Scientist: The target is a transcriptional regulator from Bacteroidota, possibly a single domain of it. The site is a mostly helical surface with adjoining loops, and the binder is a 64-residue minibinder.

Target sequence: MEKDTTIAEEVLCKSRILAIKDTSDILCGKWKIFILGTLLVTGKMRFMELLHTIDGIGKKMLSKELHDLELNGLIHRTEIKTKPITVEYQLSKQGKTLSKLIEEMITWGSQYRKDLLNLHEKKMNTEI

Starting binder: DEKEEILRKLKFAIRNAERVIDKLEKRPPNGESSEYIRAFFLQIFKRRLRTLVKLYREYKRQQQ

Backbone model:
């Protein structure tokens, strides 16, 4: 009886560890959250629109990040039969579920920065 | 010639930023939780537009 409970608790713990590792691997890097957030608020965007909207990203890096996000099922890449052919990117259904996570990252990061600035000001005020 | 290319790229980036900002401002608020994210990204895009316009003016002044 207690042996079965312990096994179930260990399985649940391993599952949660794997989930957090997968999340980290899927969202890792400098740009993925920014790309996802941009698509969340803008909807469909073409490659060159994304390139010019996200400050500081290069063509090669954007291409790689979009490829990784597509492979992990967070965005859709759609070819539109225009002349010339237009490629558009948008969040998948699964990618849209990241909205709450993105909100929490913004909130946490904003508070973190405020705390760092307050700590720096206190340090400056205690030194003559 | 190099200055001309930079000005063309800046102009394109400015027009792109203006389109993105306009798109977000015309998108109606809904009951979904995205208003906070929308406001955050709108602020980012507006800051980028201001930077791009400043750079354009500086390069255009040098061209004359």
């Amino acid at each position: 009886m207690e042996k079965d409970t312990t096994i179930a608790e260990e399985v649940l713990c391993k599952s949660r560890i794997l989930a957090i590792k997968d999340t980290s691997d899927i969202l890792c890097g400098k740009w993925k959250i920014f790309i996802l957030g941009t698509l969340l608020v803008t909807g469909k965007m073409r490659f060159m629109e994304l390139l010019h909207t996200i400050d500081g990203i290069g063509k090669k890096m954007l291409s790689k990040e979009l490829h990784d996000l597509e492979l992990n099922g967070l965005i859709h890449r759609t070819e539109i039969k225009t002349k010339p052919i237009t490629v558009e990117y948008q969040l998948s259904k699964q990618g849209k579920t990241l909205s709450k996570l993105i909100e929490e990252m913004i909130t946490w990061g904003s508070q973190y920065r405020k705390d760092l600035l307050n700590l720096h000001e206190k340090k400056m005020n205690t030194e003559i | 010639d190099e200055k001309e290319e930079i000005l063309r790229k800046l102009k394109f980036a400015i027009r792109n930023a203006e389109r993105v900002i306009d798109k977000l401002e015309k998108r109606p608020p809904n009951g979904e939780s995205s208003e906070y994210i929308r406001a955050f990204f709108l602020q980012i895009f507006k800051r980028r537009l201001r930077t791009l316009v400043k750079l354009y003016r500086e390069y255009k002044r040098q061209q004359q």

Colleague: All the structures and effects here come from a prediction model, so real binding may differ.

Scientist: In the binder, loop residue Ser33 grazes target Ser99 and Glu103, while Arg38 in helix 2 grazes target Val41. Do S33V and R38Y make this a better binder?

Colleague: Yes, they are predicted to, and this variant becomes the working design. Val33 rests against target Leu40, and Tyr38 against target Val41. Both probably suit that nonpolar patch better than the polar originals, though their contributions can't be separated.

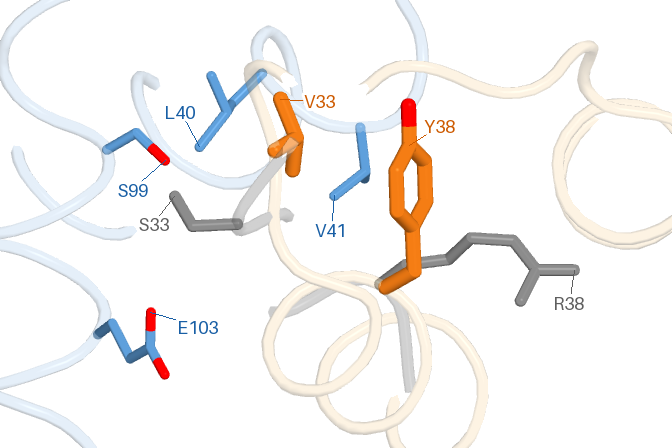
S33V and R38Y by target Leu40, Val41, Ser99 and Glu103, with old side chains gray, new ones orange and target residues blue. Each close-up shows one of several predicted models, with close polar atoms joined by dashes; the discussion ignores those that don't recur across predictions.

Scientist: In helix 2, Ile37 lies against target Leu40, Ser99 and Glu103. Arg48 hydrogen-bonds to the backbone of target His52 and forms a salt bridge with Asp55. What's the verdict on I37R with R48Y?

Colleague: Unfavourable, with much weaker predicted binding, so both are dropped. The model can't place this variant reliably. A charge beside target Leu40 could be costly, as could losing Arg48's polar contacts.

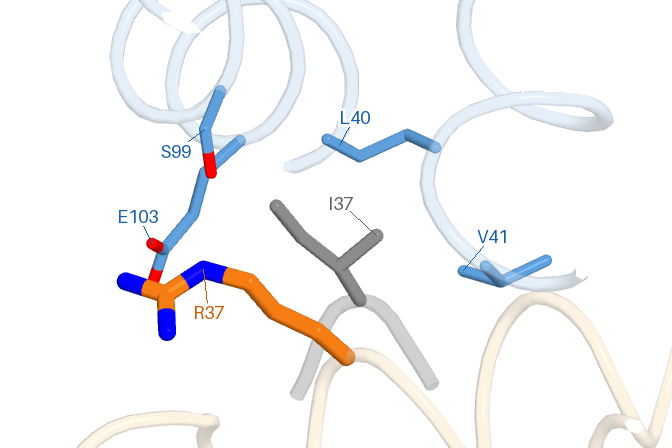
I37R, laid onto the earlier design's pose, with target Leu40, Val41, Ser99 and Glu103.

Scientist: Leu24 in helix 1 sits against target Val41 and Thr42. How does L24Y affect affinity?

Colleague: Predicted affinity falls sharply, and Leu24 stays. Tyr24 only brushes target Val41, although binder Phe45 gains contact with target Thr42. The ring is probably too bulky to settle there.

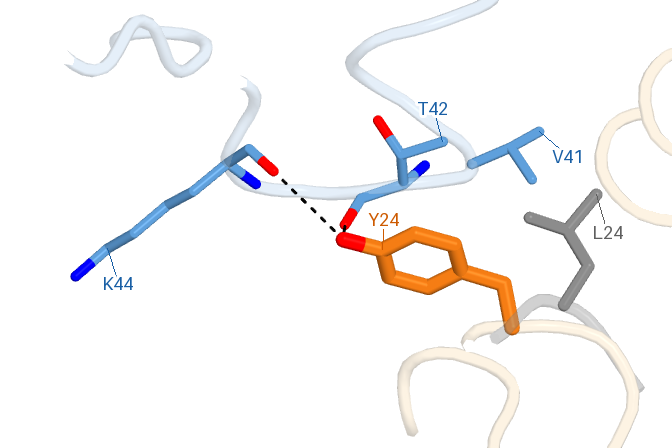
L24Y beside target Val41, Thr42 and Lys44.

Scientist: Asn16 in helix 1 touches target His52 and hydrogen-bonds to Thr53 and the Glu49 backbone. Phe41 in helix 2 covers target Phe34, Gly37, Thr38 and Val41. Is N16H with F41I an upgrade?

Colleague: No, a large predicted downgrade, with no dependable binding arrangement, so neither is kept. Glycine leaves room on a helix surface for a flat ring, which isoleucine may fill poorly. Histidine could also disrupt Asn16's hydrogen bonds.

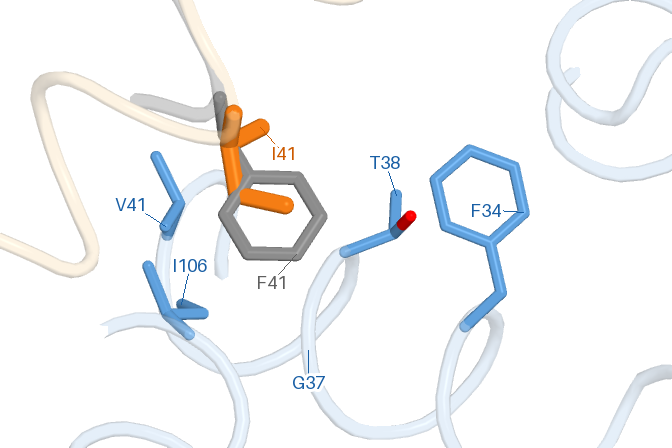
F41I with target Phe34, Gly37, Thr38, Val41 and Ile106.

Scientist: Also in helix 2, Phe40 touches target Ile106, and Phe45 touches target Thr38, Val41 and Thr53. Do F40W and F45I improve the binder?

Colleague: No, it is predicted to be far worse, and the working design stands. The variant's position on the target is uncertain. Tryptophan may crowd its neighbours, or isoleucine may lack the reach of Phe45.

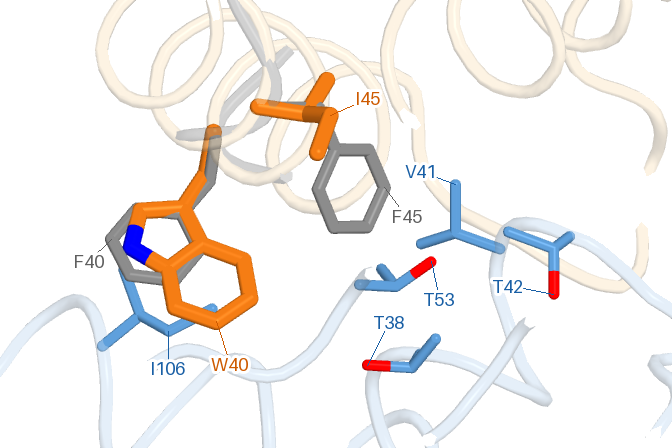
F45I and F40W with target Thr38, Val41, Thr42, Thr53 and Ile106.

Scientist: Lys23 in helix 1 hydrogen-bonds to the backbone of target Thr42 and Lys44, and Phe40 still meets target Ile106. What's the verdict on K23V with F40Y?

Colleague: Neutral. Predicted binding is about the same, and neither is adopted. Val23 just reaches target Thr42, Tyr40 keeps the Ile106 contact, and binder Ile37 loses target Ser99. The lysine's hydrogen bonds seem dispensable, perhaps because water competes for them.

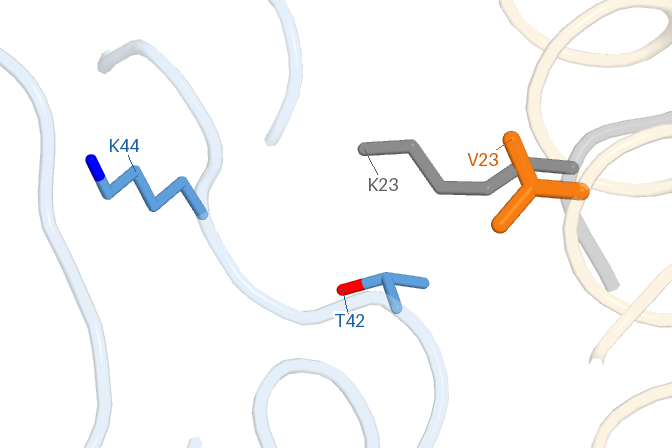
K23V next to target Thr42 and Lys44.

Scientist: In helix 1, Ala13 touches target His52, and Leu24 touches target Val41 and Thr42. Evaluate the effect of A13V with L24R on affinity.

Colleague: Computed affinity decreases, so both are discarded. Val13 still meets His52, but Arg24 retains only Val41. Binder Lys23 trades its hydrogen bond to target Thr42 for a salt bridge with Glu49, and binder Arg27 gains target Thr42 and Gly43. A long side chain at 24 may fit badly, though Val13 could share the blame.

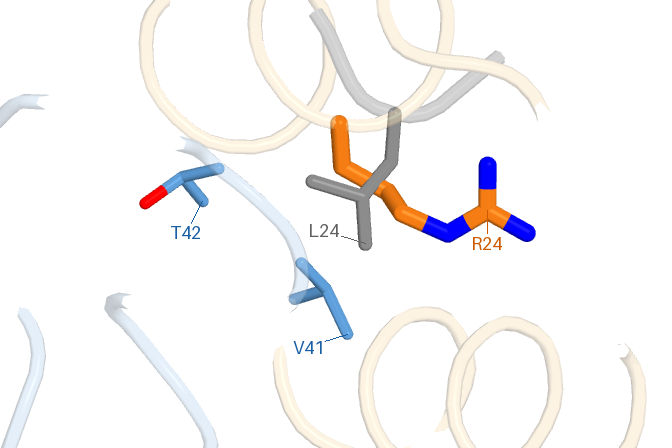
L24R with target Val41 and Thr42.

Scientist: Neither Ala17 in helix 1 nor Thr51 in helix 2 makes steady contact with the target. Is A17V with T51N an upgrade?

Colleague: Yes, a predicted upgrade, and it becomes the working design. Val17 reaches target His52, while Asn51 skims target Asp55. Binder Asn16 now hydrogen-bonds to His52 instead of target Glu49 and Thr53, and Lys23 loses its bond to target Thr42. Binder Val20 and Phe45 gain target Met45 and Thr42, respectively. Extra nonpolar cover for the histidine ring plausibly helps, but neither mutation is tested alone.

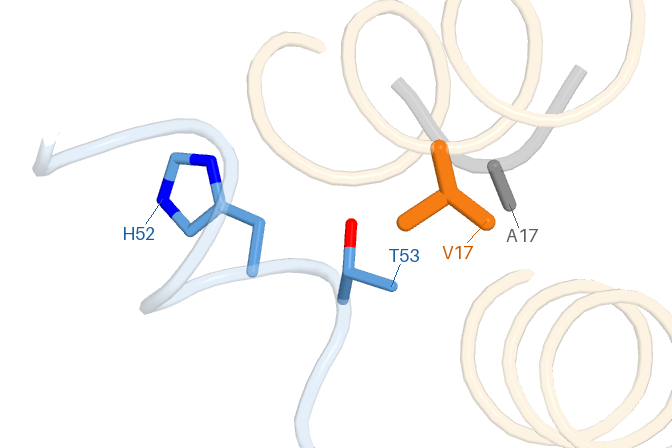
A17V near target His52 and Thr53.

Scientist: Arg48 lies along target Thr53 and Asp55, with its salt bridge to Asp55 and hydrogen bond to the His52 backbone. Does R48I make a better binder?

Colleague: No, a much worse one in the prediction, so Arg48 remains. Ile48 still touches Thr53 and Asp55, and binder Val20 and Leu24 gain target Thr53 and Thr42, respectively. But both polar interactions vanish, suggesting that this spot needs a hydrogen-bond donor.

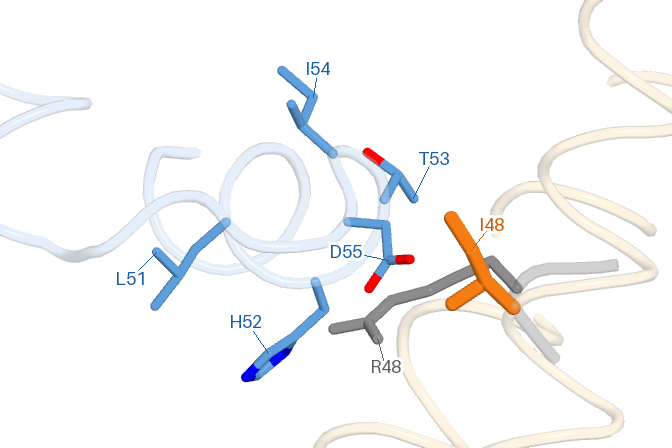
R48I along target Leu51 through Asp55.

Scientist: Starting from that same arginine and its contacts, what's the verdict on R48Q?

Colleague: Neutral, with predicted binding essentially unchanged, and the working design keeps arginine. Gln48 preserves the hydrogen bond to the target His52 backbone and still touches Thr53 and Asp55. Set beside isoleucine, this suggests that the backbone hydrogen bond matters more than the salt bridge.

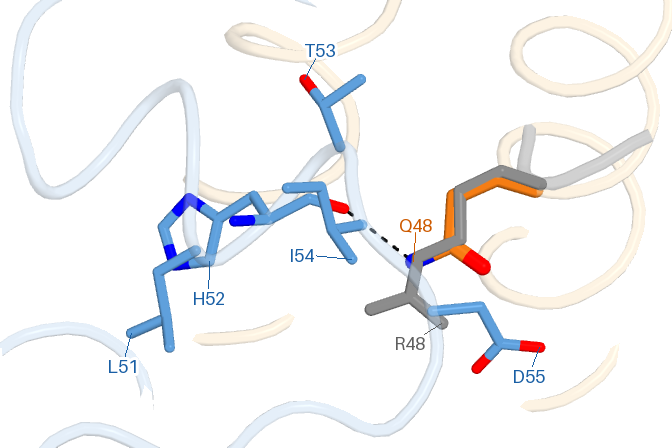
R48Q along target Leu51 through Asp55.

Scientist: Leu24 now touches target Val41, and binder Phe41 covers target Gly37, Thr38 and Val41. What do L24W and F41L do to affinity?

Colleague: Expected affinity drops steeply, and both are left behind. The model finds no trustworthy placement. Tryptophan may repeat the crowding suspected with tyrosine, while leucine gives up the flat ring over Gly37. Either could account for it.

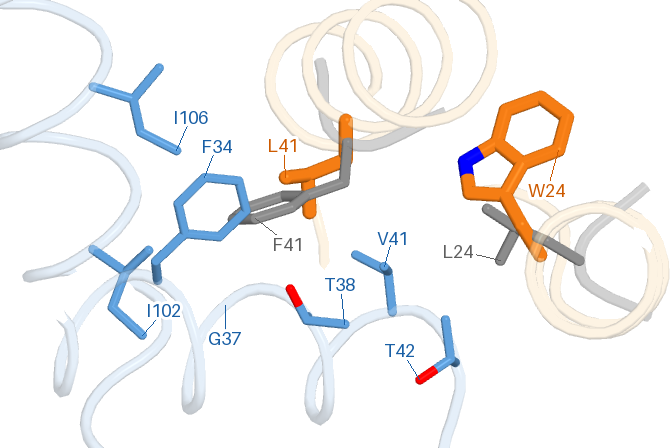
F41L and L24W with target Phe34, Gly37, Thr38, Val41 and Thr42.

Scientist: Binder Asn51 makes only glancing contact with target Asp55. Is N51D an upgrade?

Colleague: No, more of a sidegrade in the model, so Asn51 stays. Asp51 puts a negative charge near Asp55 without evident cost, perhaps because water screens it at the interface's edge.

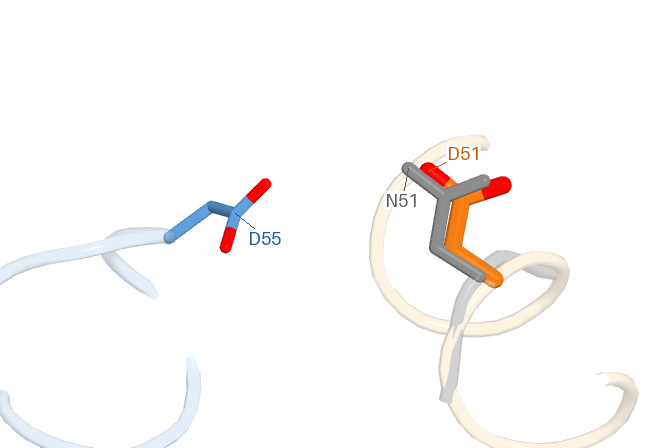
N51D beside target Asp55.

Scientist: Back to Leu24, resting on target Val41. Does L24A make this a better binder?

Colleague: Yes, the model says it does, and Ala24 joins the working design. It only lightly touches target Val41 and Thr42, but binder Asn16 and Val20 gain target Glu49, and Lys23 gains target Thr42. Meanwhile, binder Ile37 loses target Leu40, and Phe41 loses target Thr38. A small side chain may let helix 1 settle more closely, consistent with the poor showing of variants carrying larger ones here.

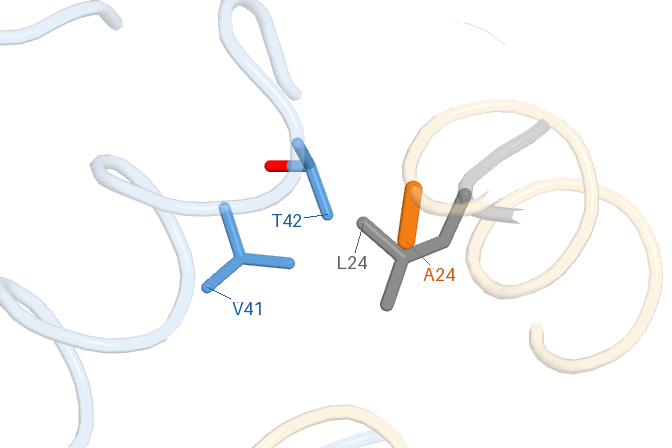
L24A with target Val41 and Thr42.

Scientist: Asn16 touches target Glu49 and His52, hydrogen-bonding to the histidine. What's the verdict on N16D?

Colleague: Neutral. Modelled binding holds level, and Asn16 is retained. Asp16 keeps those contacts, although it brings like charge near Glu49 and binder Phe12 loses His52. Its similar shape and preserved hydrogen bond probably explain the tolerance.

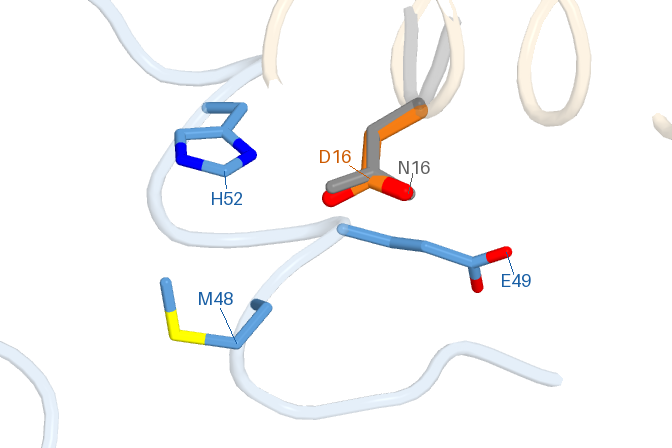
N16D with target Met48, Glu49 and His52.

Scientist: Lys23 now touches target Thr42, hydrogen-bonds to the Lys44 backbone and forms a salt bridge with Glu49. Ile37 touches target Glu103. Evaluate K23L with I37L.

Colleague: There is no discernible effect on predicted affinity, and neither is carried forward. Leu23 just skims the lysine's former partners, while Leu37 meets target Ser99 and Glu103. Again the lysine's polar contacts look optional, and leucine seems a fair substitute for isoleucine.

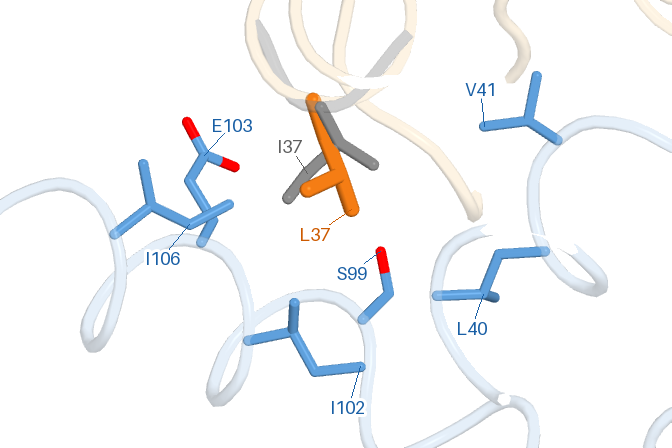
I37L with target Leu40, Val41, Ser99, Ile102, Glu103 and Ile106.

Scientist: Tyr36 in helix 2 leans on target Glu103 and Ile106. Is Y36T an upgrade?

Colleague: No, a predicted sidegrade, so Tyr36 stays. Thr36 keeps Glu103 but loses Ile106, while binder Ile44 picks up target Phe34. That gain may compensate, or the ring may simply contribute little.

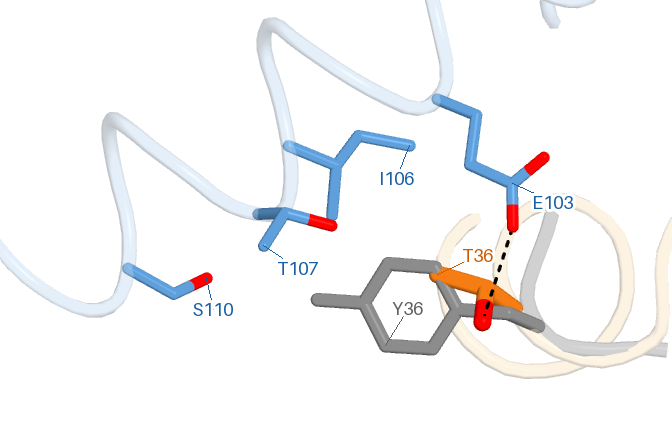
Y36T with target Glu103, Ile106, Thr107 and Ser110.

Scientist: Binder Phe40 also rests on target Ile106. Does F40I make a better binder?

Colleague: No, it's predicted to be no different, and Phe40 is kept. Ile40 maintains the contact, so nonpolar surface apparently suffices without an aromatic ring.

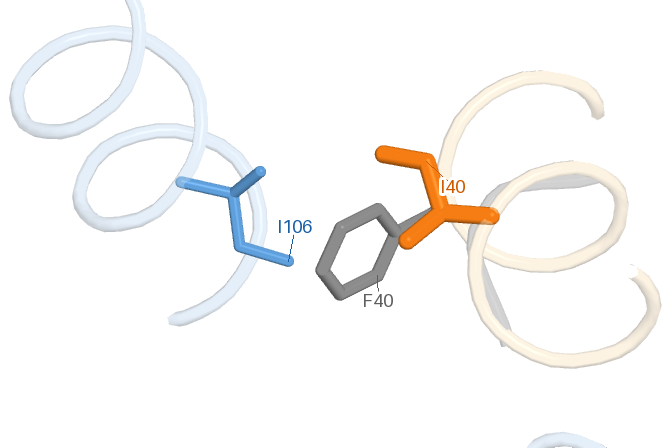
F40I against target Ile106.

Scientist: Which design comes out best overall?

Colleague: The one carrying A17V, L24A, S33V, R38Y and T51N. It is predicted to bind far better than the start, with a confidently modelled interface.

Final binder: DEKEEILRKLKFAIRNVERVIDKAEKRPPNGEVSEYIYAFFLQIFKRRLRNLVKLYREYKRQQQ

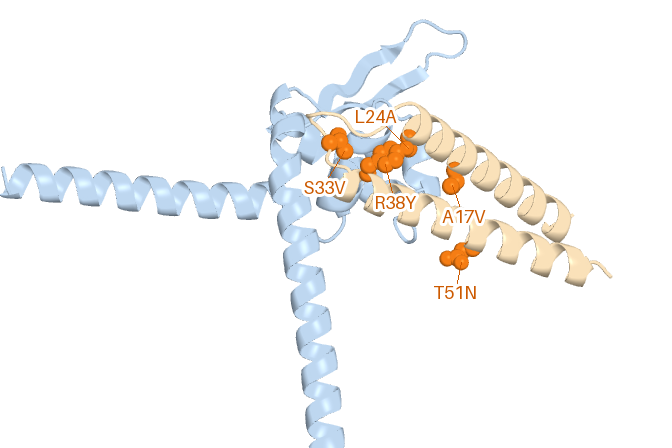
The whole final complex, with the target pale blue, the binder pale orange and side chains that differ from the start as orange spheres.

Scientist: So what does this target want from a binder?

Colleague: The predictions favor nonpolar cover for its helical patch. Binder Val33 and Tyr38 meet target Leu40 and Val41. Binder Phe41 lies over target Phe34, Gly37 and Val41, and Phe45 over target Thr38, Thr42 and Thr53. Those phenylalanines look worth preserving, although each is replaced only alongside another mutation.

Around target His52, they favor Val17 with Asn51, asparagine or aspartate at binder position 16, and especially a donor at 48, arginine or glutamine, that reaches the target backbone. Position 24 does best small, as alanine. Positions 23, 36, 40 and 51 tolerate the more varied side chains seen in the neutral variants, and leucine can stand in at 37. The clearest things to avoid are bulk at 24 and a purely nonpolar side chain at 48.